The target was a tautomerase enzyme.

Target sequence: MPLLQFETTLSLSDAEKTAFAERVTDLYTDEMATTAGHVAVSIRERGQADLHLGRAVDGPVLFLDAEIRRGRSFDRKRAFALATMAYVGETFDVPDENMKVVFTEHPGESMMGVDRVGGEWSGDERD

Starting antibody Fv, numbered sequentially along each chain: VH: QITLKESGPTLVKPTQTLTLTCTVSGFSLTKYVVHWIRQPPGKALEWLGVITIRGKVFYNAAFMSRLTITKDNSKNQVVLTMNNMDPVDTATYYCARPGDDGDYFAYWGQGTLVTVSS VL: DIQMTQSPSSLSASVGDRVTITCKASQDIVDALAWYQQKPGKAPKLLIYDAKRLQTGVPDRFSGSGYGTDFTFTISSLQPEDIATYFCQQTYDFPFTFGQGTKLEIK

Predicted complex (target, then binder):
Amino acid sequence: MPLLQFETTLSLSDAEKTAFAERVTDLYTDEMATTAGHVAVSIRERGQADLHLGRAVDGPVLFLDAEIRRGRSFDRKRAFALATMAYVGETFDVPDENMKVVFTEHPGESMMGVDRVGGEWSGDERD
Amino acid sequence: QITLKESGPTLVKPTQTLTLTCTVSGFSLTKYVVHWIRQPPGKALEWLGVITIRGKVFYNAAFMSRLTITKDNSKNQVVLTMNNMDPVDTATYYCARPGDDGDYFAYWGQGTLVTVSS
Amino acid sequence: DIQMTQSPSSLSASVGDRVTITCKASQDIVDALAWYQQKPGKAPKLLIYDAKRLQTGVPDRFSGSGYGTDFTFTISSLQPEDIATYFCQQTYDFPFTFGQGTKLEIK
Repeated sequence: MPLLQFETTLSLSDAEKTAFAERVTDLYTDEMATTAGHVAVSIRERGQADLHLGRAVDGPVLFLDAEIRRGRSFDRKRAFALATMAYVGETFDVPDENMKVVFTEHPGESMMGVDRVGGEWSGDERD
Repeated sequence: QITLKESGPTLVKPTQTLTLTCTVSGFSLTKYVVHWIRQPPGKALEWLGVITIRGKVFYNAAFMSRLTITKDNSKNQVVLTMNNMDPVDTATYYCARPGDDGDYFAYWGQGTLVTVSS
Repeated sequence: DIQMTQSPSSLSASVGDRVTITCKASQDIVDALAWYQQKPGKAPKLLIYDAKRLQTGVPDRFSGSGYGTDFTFTISSLQPEDIATYFCQQTYDFPFTFGQGTKLEIK
């Protein structure tokens, strides 16, 4: 049930946003060895004055707050963070200094969709 | 209905290569991962590895020199290949799928006993 | 690798008894622990995940608790059909590892 929340000064077309969400979903499912169907991605574009990182150099800025279930090791989280920052840096020329990733972990019971309201998660996850 | 079924030889000679096929139904290999796990008679389960949706494989280091996991999404098949079999590799081999909420195994195949004997 | 140490290795109890099995991880695994039941000749059946969450269709006489390194599995009132071997598994990091099992018998 991860919610991957991006904030960035990048300006992306609708096609680029779709490709971004798909690629980040692929990175998450590969590094966490999990299903894609419950991976949510949000992209919030901001003006240059809206995002600050003290060490940032000239260029775009990108933050990721990865809202994930607890119970995965540091090495698994680190692998996803590094893969995501490499993708962003290589594809959109975001300087390494201009990226930050934070994991916010929740008990699995605190992360839900409609099919979990009032009952257990279904074993038949479609698509 | 979610099902997994292991198929392949039940008797293998030492040094031969074992190939097992897990055929899945009720879910898509483009959406869910499948793990391989074995159980030697009377012993604890041993995790062998997992193939991800996009084909990345994580192997148990104890077996990785002899182990290959592949899949064919269109055939609903995940294939385990283990080289240089030895009598200590005699075990029941399972494929399993995690539940939606984590890395625990909610769905198991029935298992297939593979005996490695001269 | 994360070692899972399970205690006791075997246990004999009467119908209606409260049964407790423990599992200890060699490092902090948070709540990344599952409990399985395995009857002879059968695949394991998932009972408990995330240390305390009951799998769908599992009777509520089964429960789990713990966090970090020390985990407990409980059958509140033992039934004849509960004769099996019980295993813990850590789901924290690869390779996933399993306890050696507790063989439960009815006396």

All structures and binding differences described here were computed, not measured.

Carrying heavy-chain G99Y, the binder was predicted to interact with the target more strongly than the starting design did. Neither residue made a stable target contact at this CDR-H3 position, but heavy-chain Asp101 gained hydrogen bonds to target Met1, Thr34 and Arg72. Replacing a flexible glycine may have settled the loop. This mutant became the current lead.

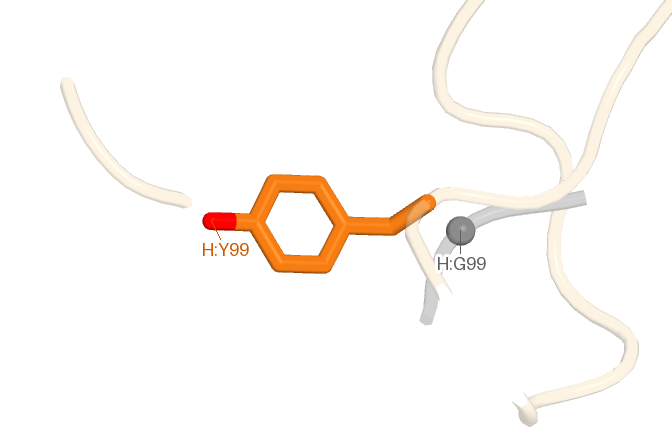
Heavy-chain G99Y, with the old side chain gray and the new one orange; target residues, blue in other close-ups, are too distant to appear. These views use one predicted model apiece and draw its polar contacts as dashes; the text counts only contacts that most of the models share.

For the heavy-chain G102E mutant, predicted binding was about the same as for the current lead. Gly102 in CDR-H3 had only grazed target Arg69 and Arg72, whereas glutamate formed a salt bridge with target Arg116. The cost of desolvating the charges may have offset their attraction. The change was not kept.

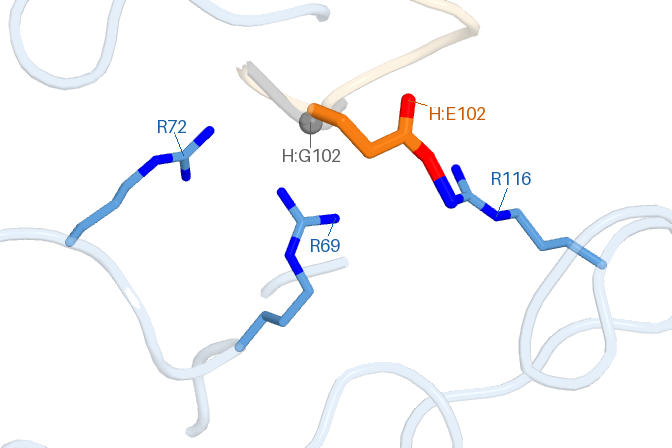
Heavy-chain G102E with target Arg69, Arg72 and Arg116.

Next came light-chain R53N, which tended to leave modelled binding alone. In CDR-L2, arginine had rested against target Glu109, and asparagine hydrogen-bonded to it instead. Heavy-chain Asp101 lost a salt bridge with target Arg69, and the current lead stayed.

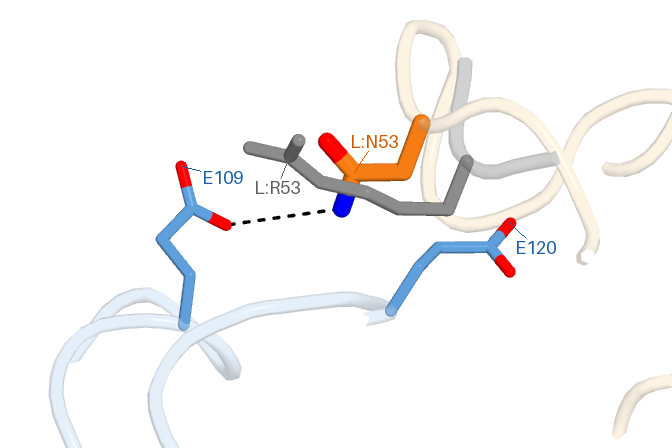
Light-chain R53N with target Glu109 and Glu120.

With heavy-chain V33N, the binder formed a far weaker predicted interaction than the current lead. Valine in CDR-H1 had fitted against target Ala33 and Thr34. Asparagine kept the Thr34 contact and hydrogen-bonded to the Ala33 backbone, but heavy-chain Val50 and Thr52 lost packing against target Ala33 and Asp30, respectively. The new contacts apparently could not replace a snug nonpolar fit.

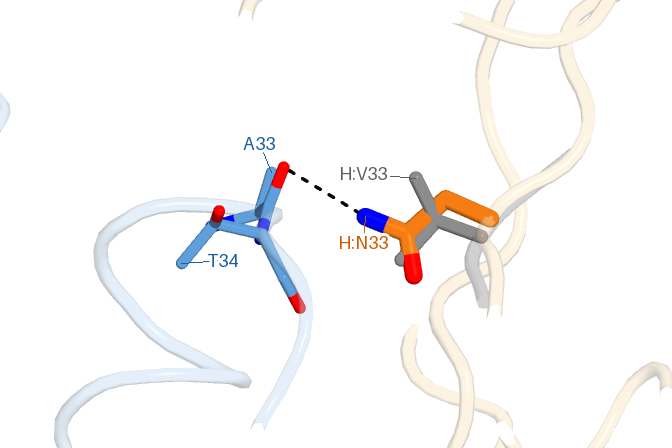
Heavy-chain V33N with target Ala33 and Thr34.

The light-chain A32K mutant was predicted to bind worse than the current lead. Lysine preserved this CDR-L1 position's contact with target Gly71 and added a hydrogen bond to the target Arg70 backbone. However, light-chain Val30 and Asp31 no longer lay against Arg70, suggesting that the longer side chain crowded its neighbours.

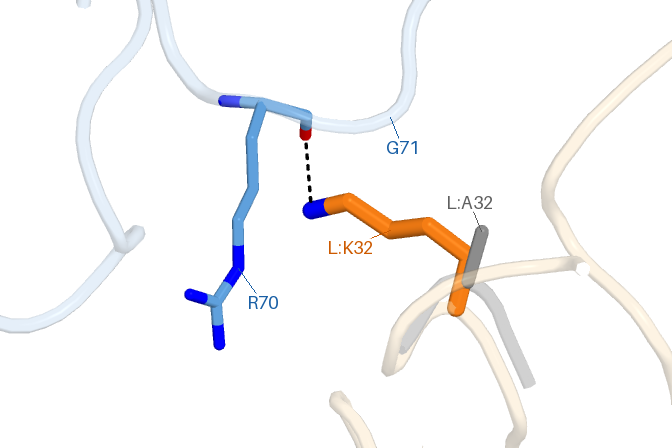
Light-chain A32K with target Arg70 and Gly71.

Heavy-chain V57T followed, and had little effect on computed binding. Neither valine nor the similarly shaped threonine engaged the target consistently from this CDR-H2 site. Heavy-chain Val50 lost its contact with target Ala33 without evident cost, and the change was set aside.

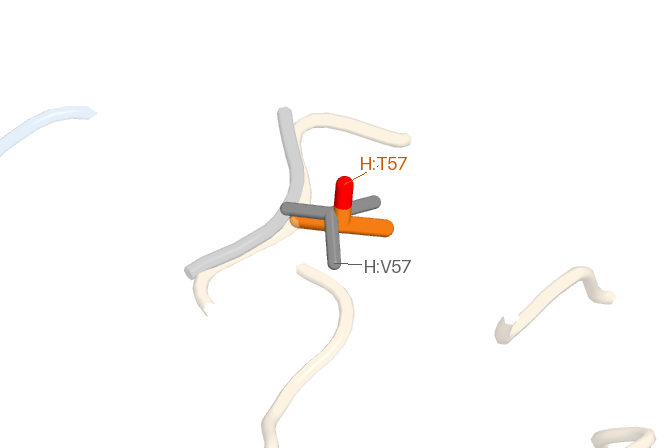
Heavy-chain V57T, with no target residue near enough to draw.

Bearing heavy-chain R54D, the binder had a weaker modelled interaction than the current lead. Arginine in CDR-H2 had lain along target Asp26 and Asp30, forming a salt bridge with Asp26. Aspartate put a negative charge beside both, probably turning attraction into repulsion.

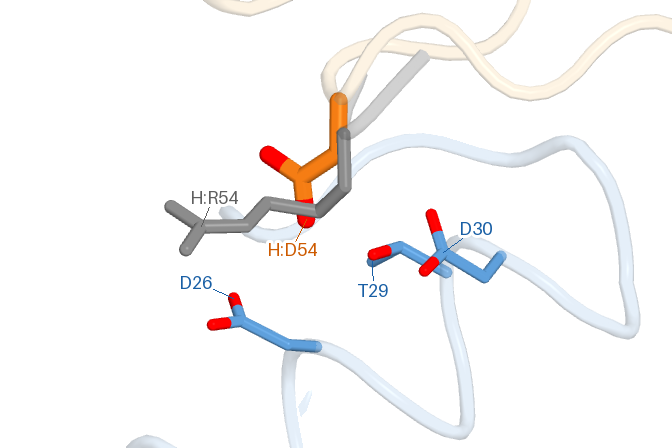
Heavy-chain R54D with target Asp26, Thr29 and Asp30.

For the heavy-chain Y32Q mutant, the prediction was better binding. Tyrosine in CDR-H1 had leaned on target Thr35, which glutamine scarcely reached. Heavy-chain Ile53 also lost contact with target Thr29, and heavy-chain Asp101 its salt bridge with target Arg69. These losses did not explain the gain. The mutant, carrying G99Y/Y32Q, became the current lead.

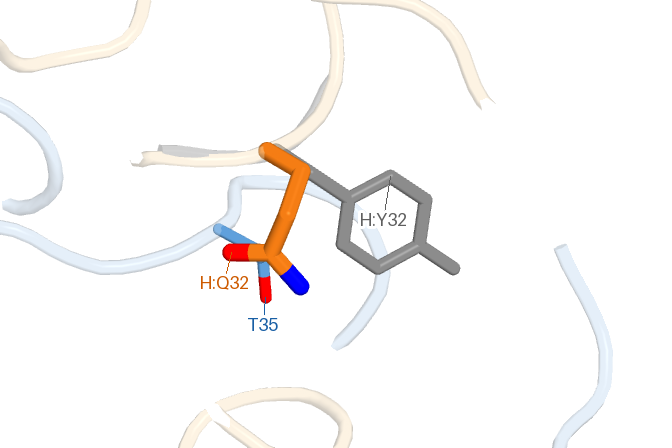
Heavy-chain Y32Q with target Thr35.

Next was light-chain Y92D, which sharply worsened predicted binding. Tyrosine in CDR-L3 had covered target Gly71, Arg72 and Ser73, with a hydrogen bond between its backbone and that of Ser73. Aspartate retained only the Gly71 contact, and the binder shifted on the target. The aromatic ring seemed to anchor it on this target loop.

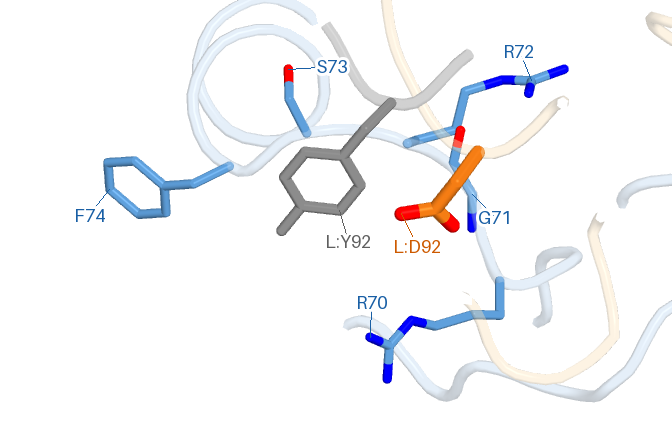
Light-chain Y92D with target Arg70 through Phe74.

Carrying heavy-chain Y99N, the binder was expected to interact far more weakly than the current lead, in which Tyr99 now rested on target Trp121 and Ser122. Asparagine made no lasting contact, the binder moved, and heavy-chain Asp100 and Asp101 lost hydrogen bonds to target His38, Met1 and Thr34. This supported a role for tyrosine in positioning CDR-H3.

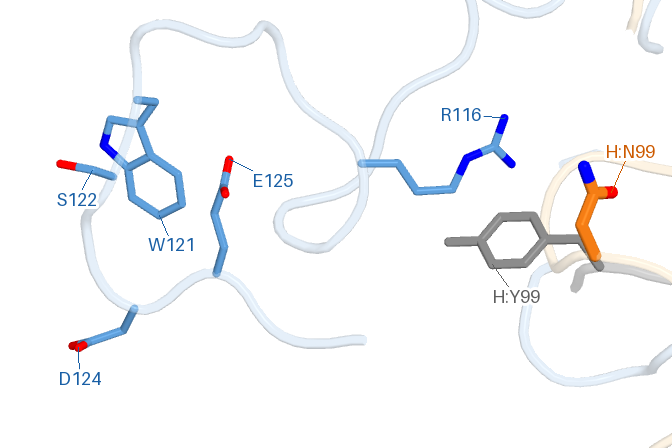
Heavy-chain Y99N with target Arg116, Trp121, Ser122, Asp124 and Glu125.

The heavy-chain D100G mutant was predicted to bind about as well as the current lead and was not adopted. Aspartate in CDR-H3 had made a hydrogen bond to target His38 and a salt bridge with target Arg116, but sat near target Glu125. Glycine merely brushed target Thr35. Relief from repulsion may have balanced the lost bonds.

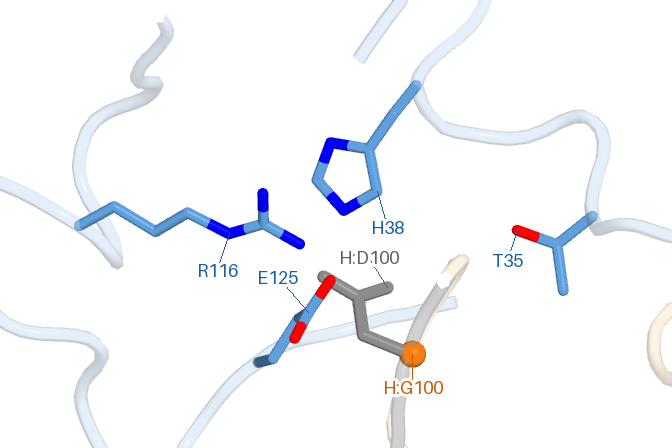
Heavy-chain D100G with target Thr35, His38, Arg116 and Glu125.

Heavy-chain Y99T, considered next, greatly worsened modelled binding. Threonine gave up the contacts with target Trp121 and Ser122, the binder was displaced, and heavy-chain Val33 and Val50 came away from target Ala33. Like asparagine, it probably lacked the bulk to support CDR-H3.

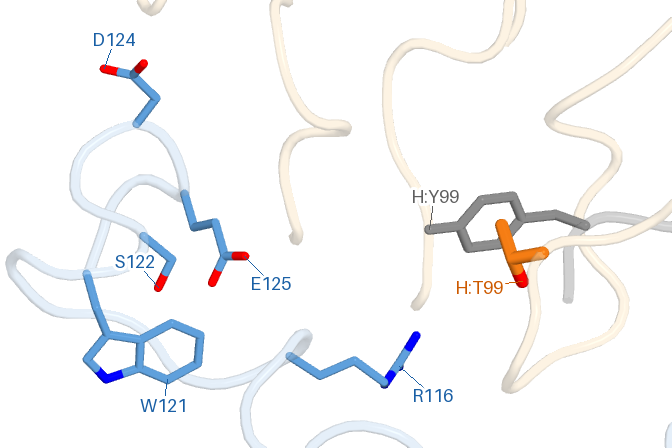
Heavy-chain Y99T with target Arg116, Trp121, Ser122, Asp124 and Glu125.

With heavy-chain F58H, the binder formed a stronger predicted interaction than the current lead. Phenylalanine in CDR-H2 had touched target Glu31 and Ala33. Histidine stayed against Glu31 and hydrogen-bonded to the target Asp30 backbone, suggesting that a polar ring suited this acidic helix. Elsewhere, light-chain Phe94 gained contact with target Arg76, while heavy-chain Asp100 and Asp101 lost salt bridges with target Arg116. The change joined the current lead.

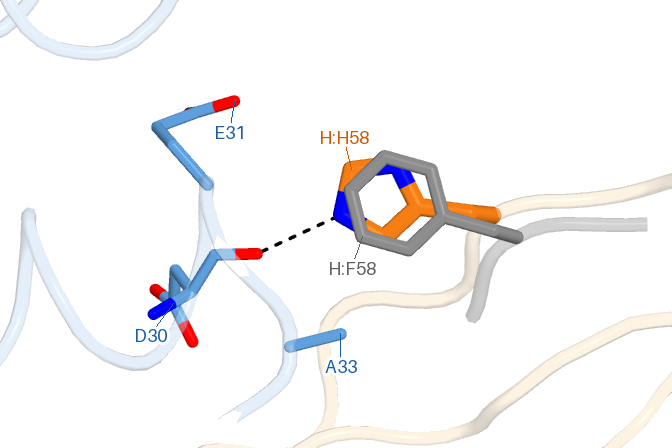
Heavy-chain F58H with target Asp30, Glu31 and Ala33.

For the light-chain F94D mutant, computed binding was far worse. Phenylalanine in CDR-L3 had lain against target Arg76, and aspartate formed a salt bridge with it instead. However, the binder shifted, breaking the salt bridge from light-chain Asp31 to target Arg70. Ring packing apparently mattered more here than charge pairing.

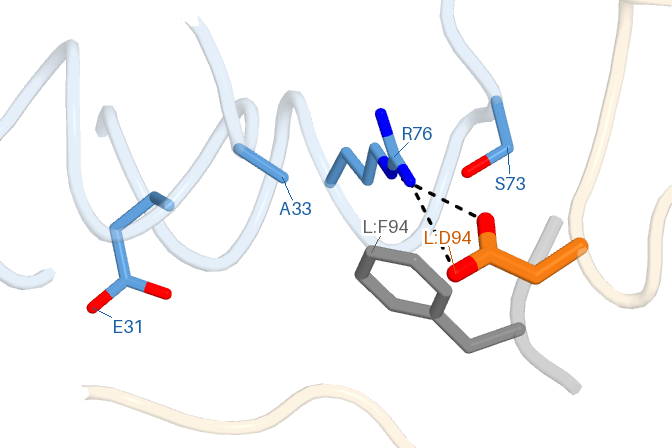
Light-chain F94D with target Glu31, Ala33, Ser73 and Arg76.

Then came heavy-chain V33L, which left predicted binding about the same and was not retained. Leucine kept valine's contacts with target Ala33 and Thr34 and also reached Thr35, while heavy-chain Val50 lost contact with target Ala33. This CDR-H1 site seemed to tolerate extra nonpolar bulk without rewarding it.

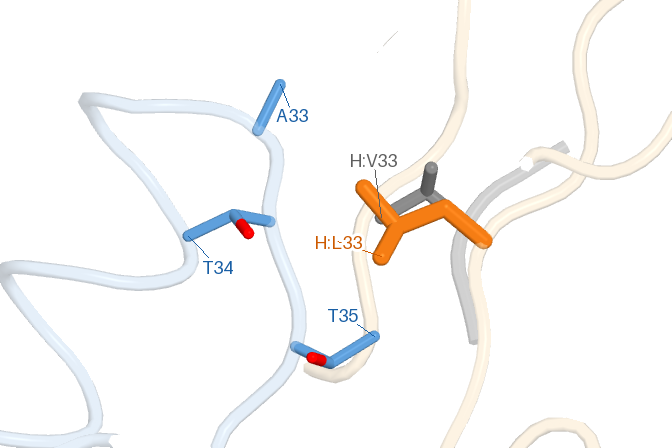
Heavy-chain V33L with target Ala33, Thr34 and Thr35.

Carrying light-chain R53T, the binder roughly matched the current lead in modelled binding. Arginine had formed a salt bridge with target Glu109 while lying near the like-charged target Arg116. Threonine made no persistent contact, so losing both attraction and repulsion may have evened out. The current lead stood.

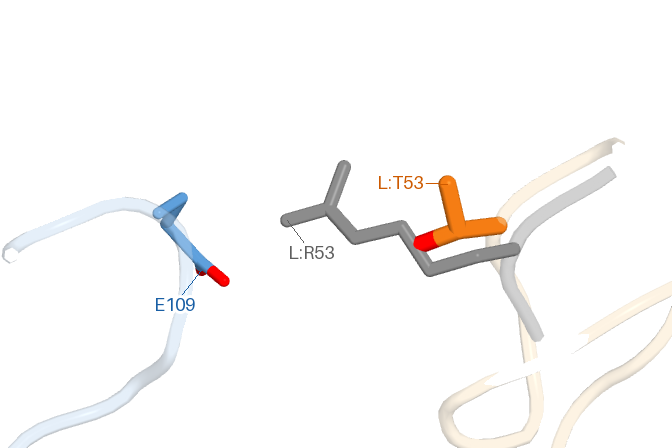
Light-chain R53T with target Glu109.

The best design carried heavy-chain Y32Q/F58H/G99Y and was predicted to bind far better than the starting design, with a confidently modelled interface.

Final sequence: VH: QITLKESGPTLVKPTQTLTLTCTVSGFSLTKQVVHWIRQPPGKALEWLGVITIRGKVHYNAAFMSRLTITKDNSKNQVVLTMNNMDPVDTATYYCARPYDDGDYFAYWGQGTLVTVSS VL: DIQMTQSPSSLSASVGDRVTITCKASQDIVDALAWYQQKPGKAPKLLIYDAKRLQTGVPDRFSGSGYGTDFTFTISSLQPEDIATYFCQQTYDFPFTFGQGTKLEIK

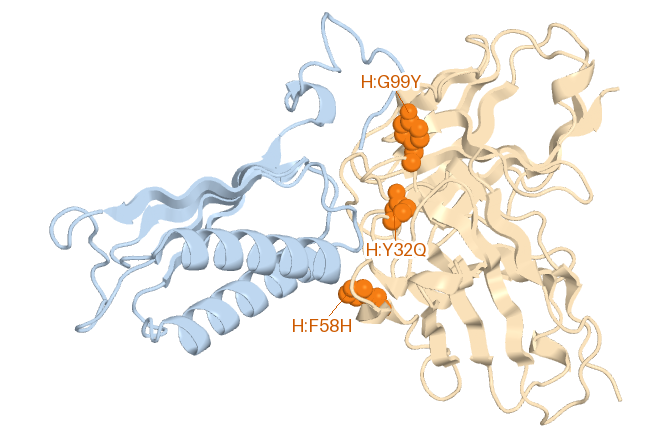
The final complex, with the target pale blue, the binder pale orange and the side chains that differ from the start as orange spheres.

Overall, the predictions favored aromatic side chains at three positions: heavy-chain Tyr99, finally beside target Gly123 and Glu125, light-chain Tyr92 across target Gly71 to Ser73, and light-chain Phe94 against target Arg76. They also favored an aliphatic residue at heavy-chain position 33, facing target Ala33 and Thr34, and a small one at light-chain position 32. Glutamine was preferred to tyrosine at heavy-chain position 32, for unclear reasons.

The target's acidic helix was best served by a positive charge at heavy-chain position 54 and a hydrogen-bonding ring at position 58. Salt bridges also joined heavy-chain Lys56 to target Glu31, heavy-chain Asp103 to target Arg72 and Arg76, and light-chain Asp31 to target Arg70, although these positions were never varied. Heavy-chain positions 57, 100 and 102 and light-chain position 53 tolerated the changes tried.

The predictions disfavored small polar or acidic replacements for the three aromatic anchors, asparagine at heavy-chain position 33, lysine at light-chain position 32, and negative charge facing target Asp26 and Asp30. A new hydrogen bond or salt bridge was not by itself enough to improve predicted binding.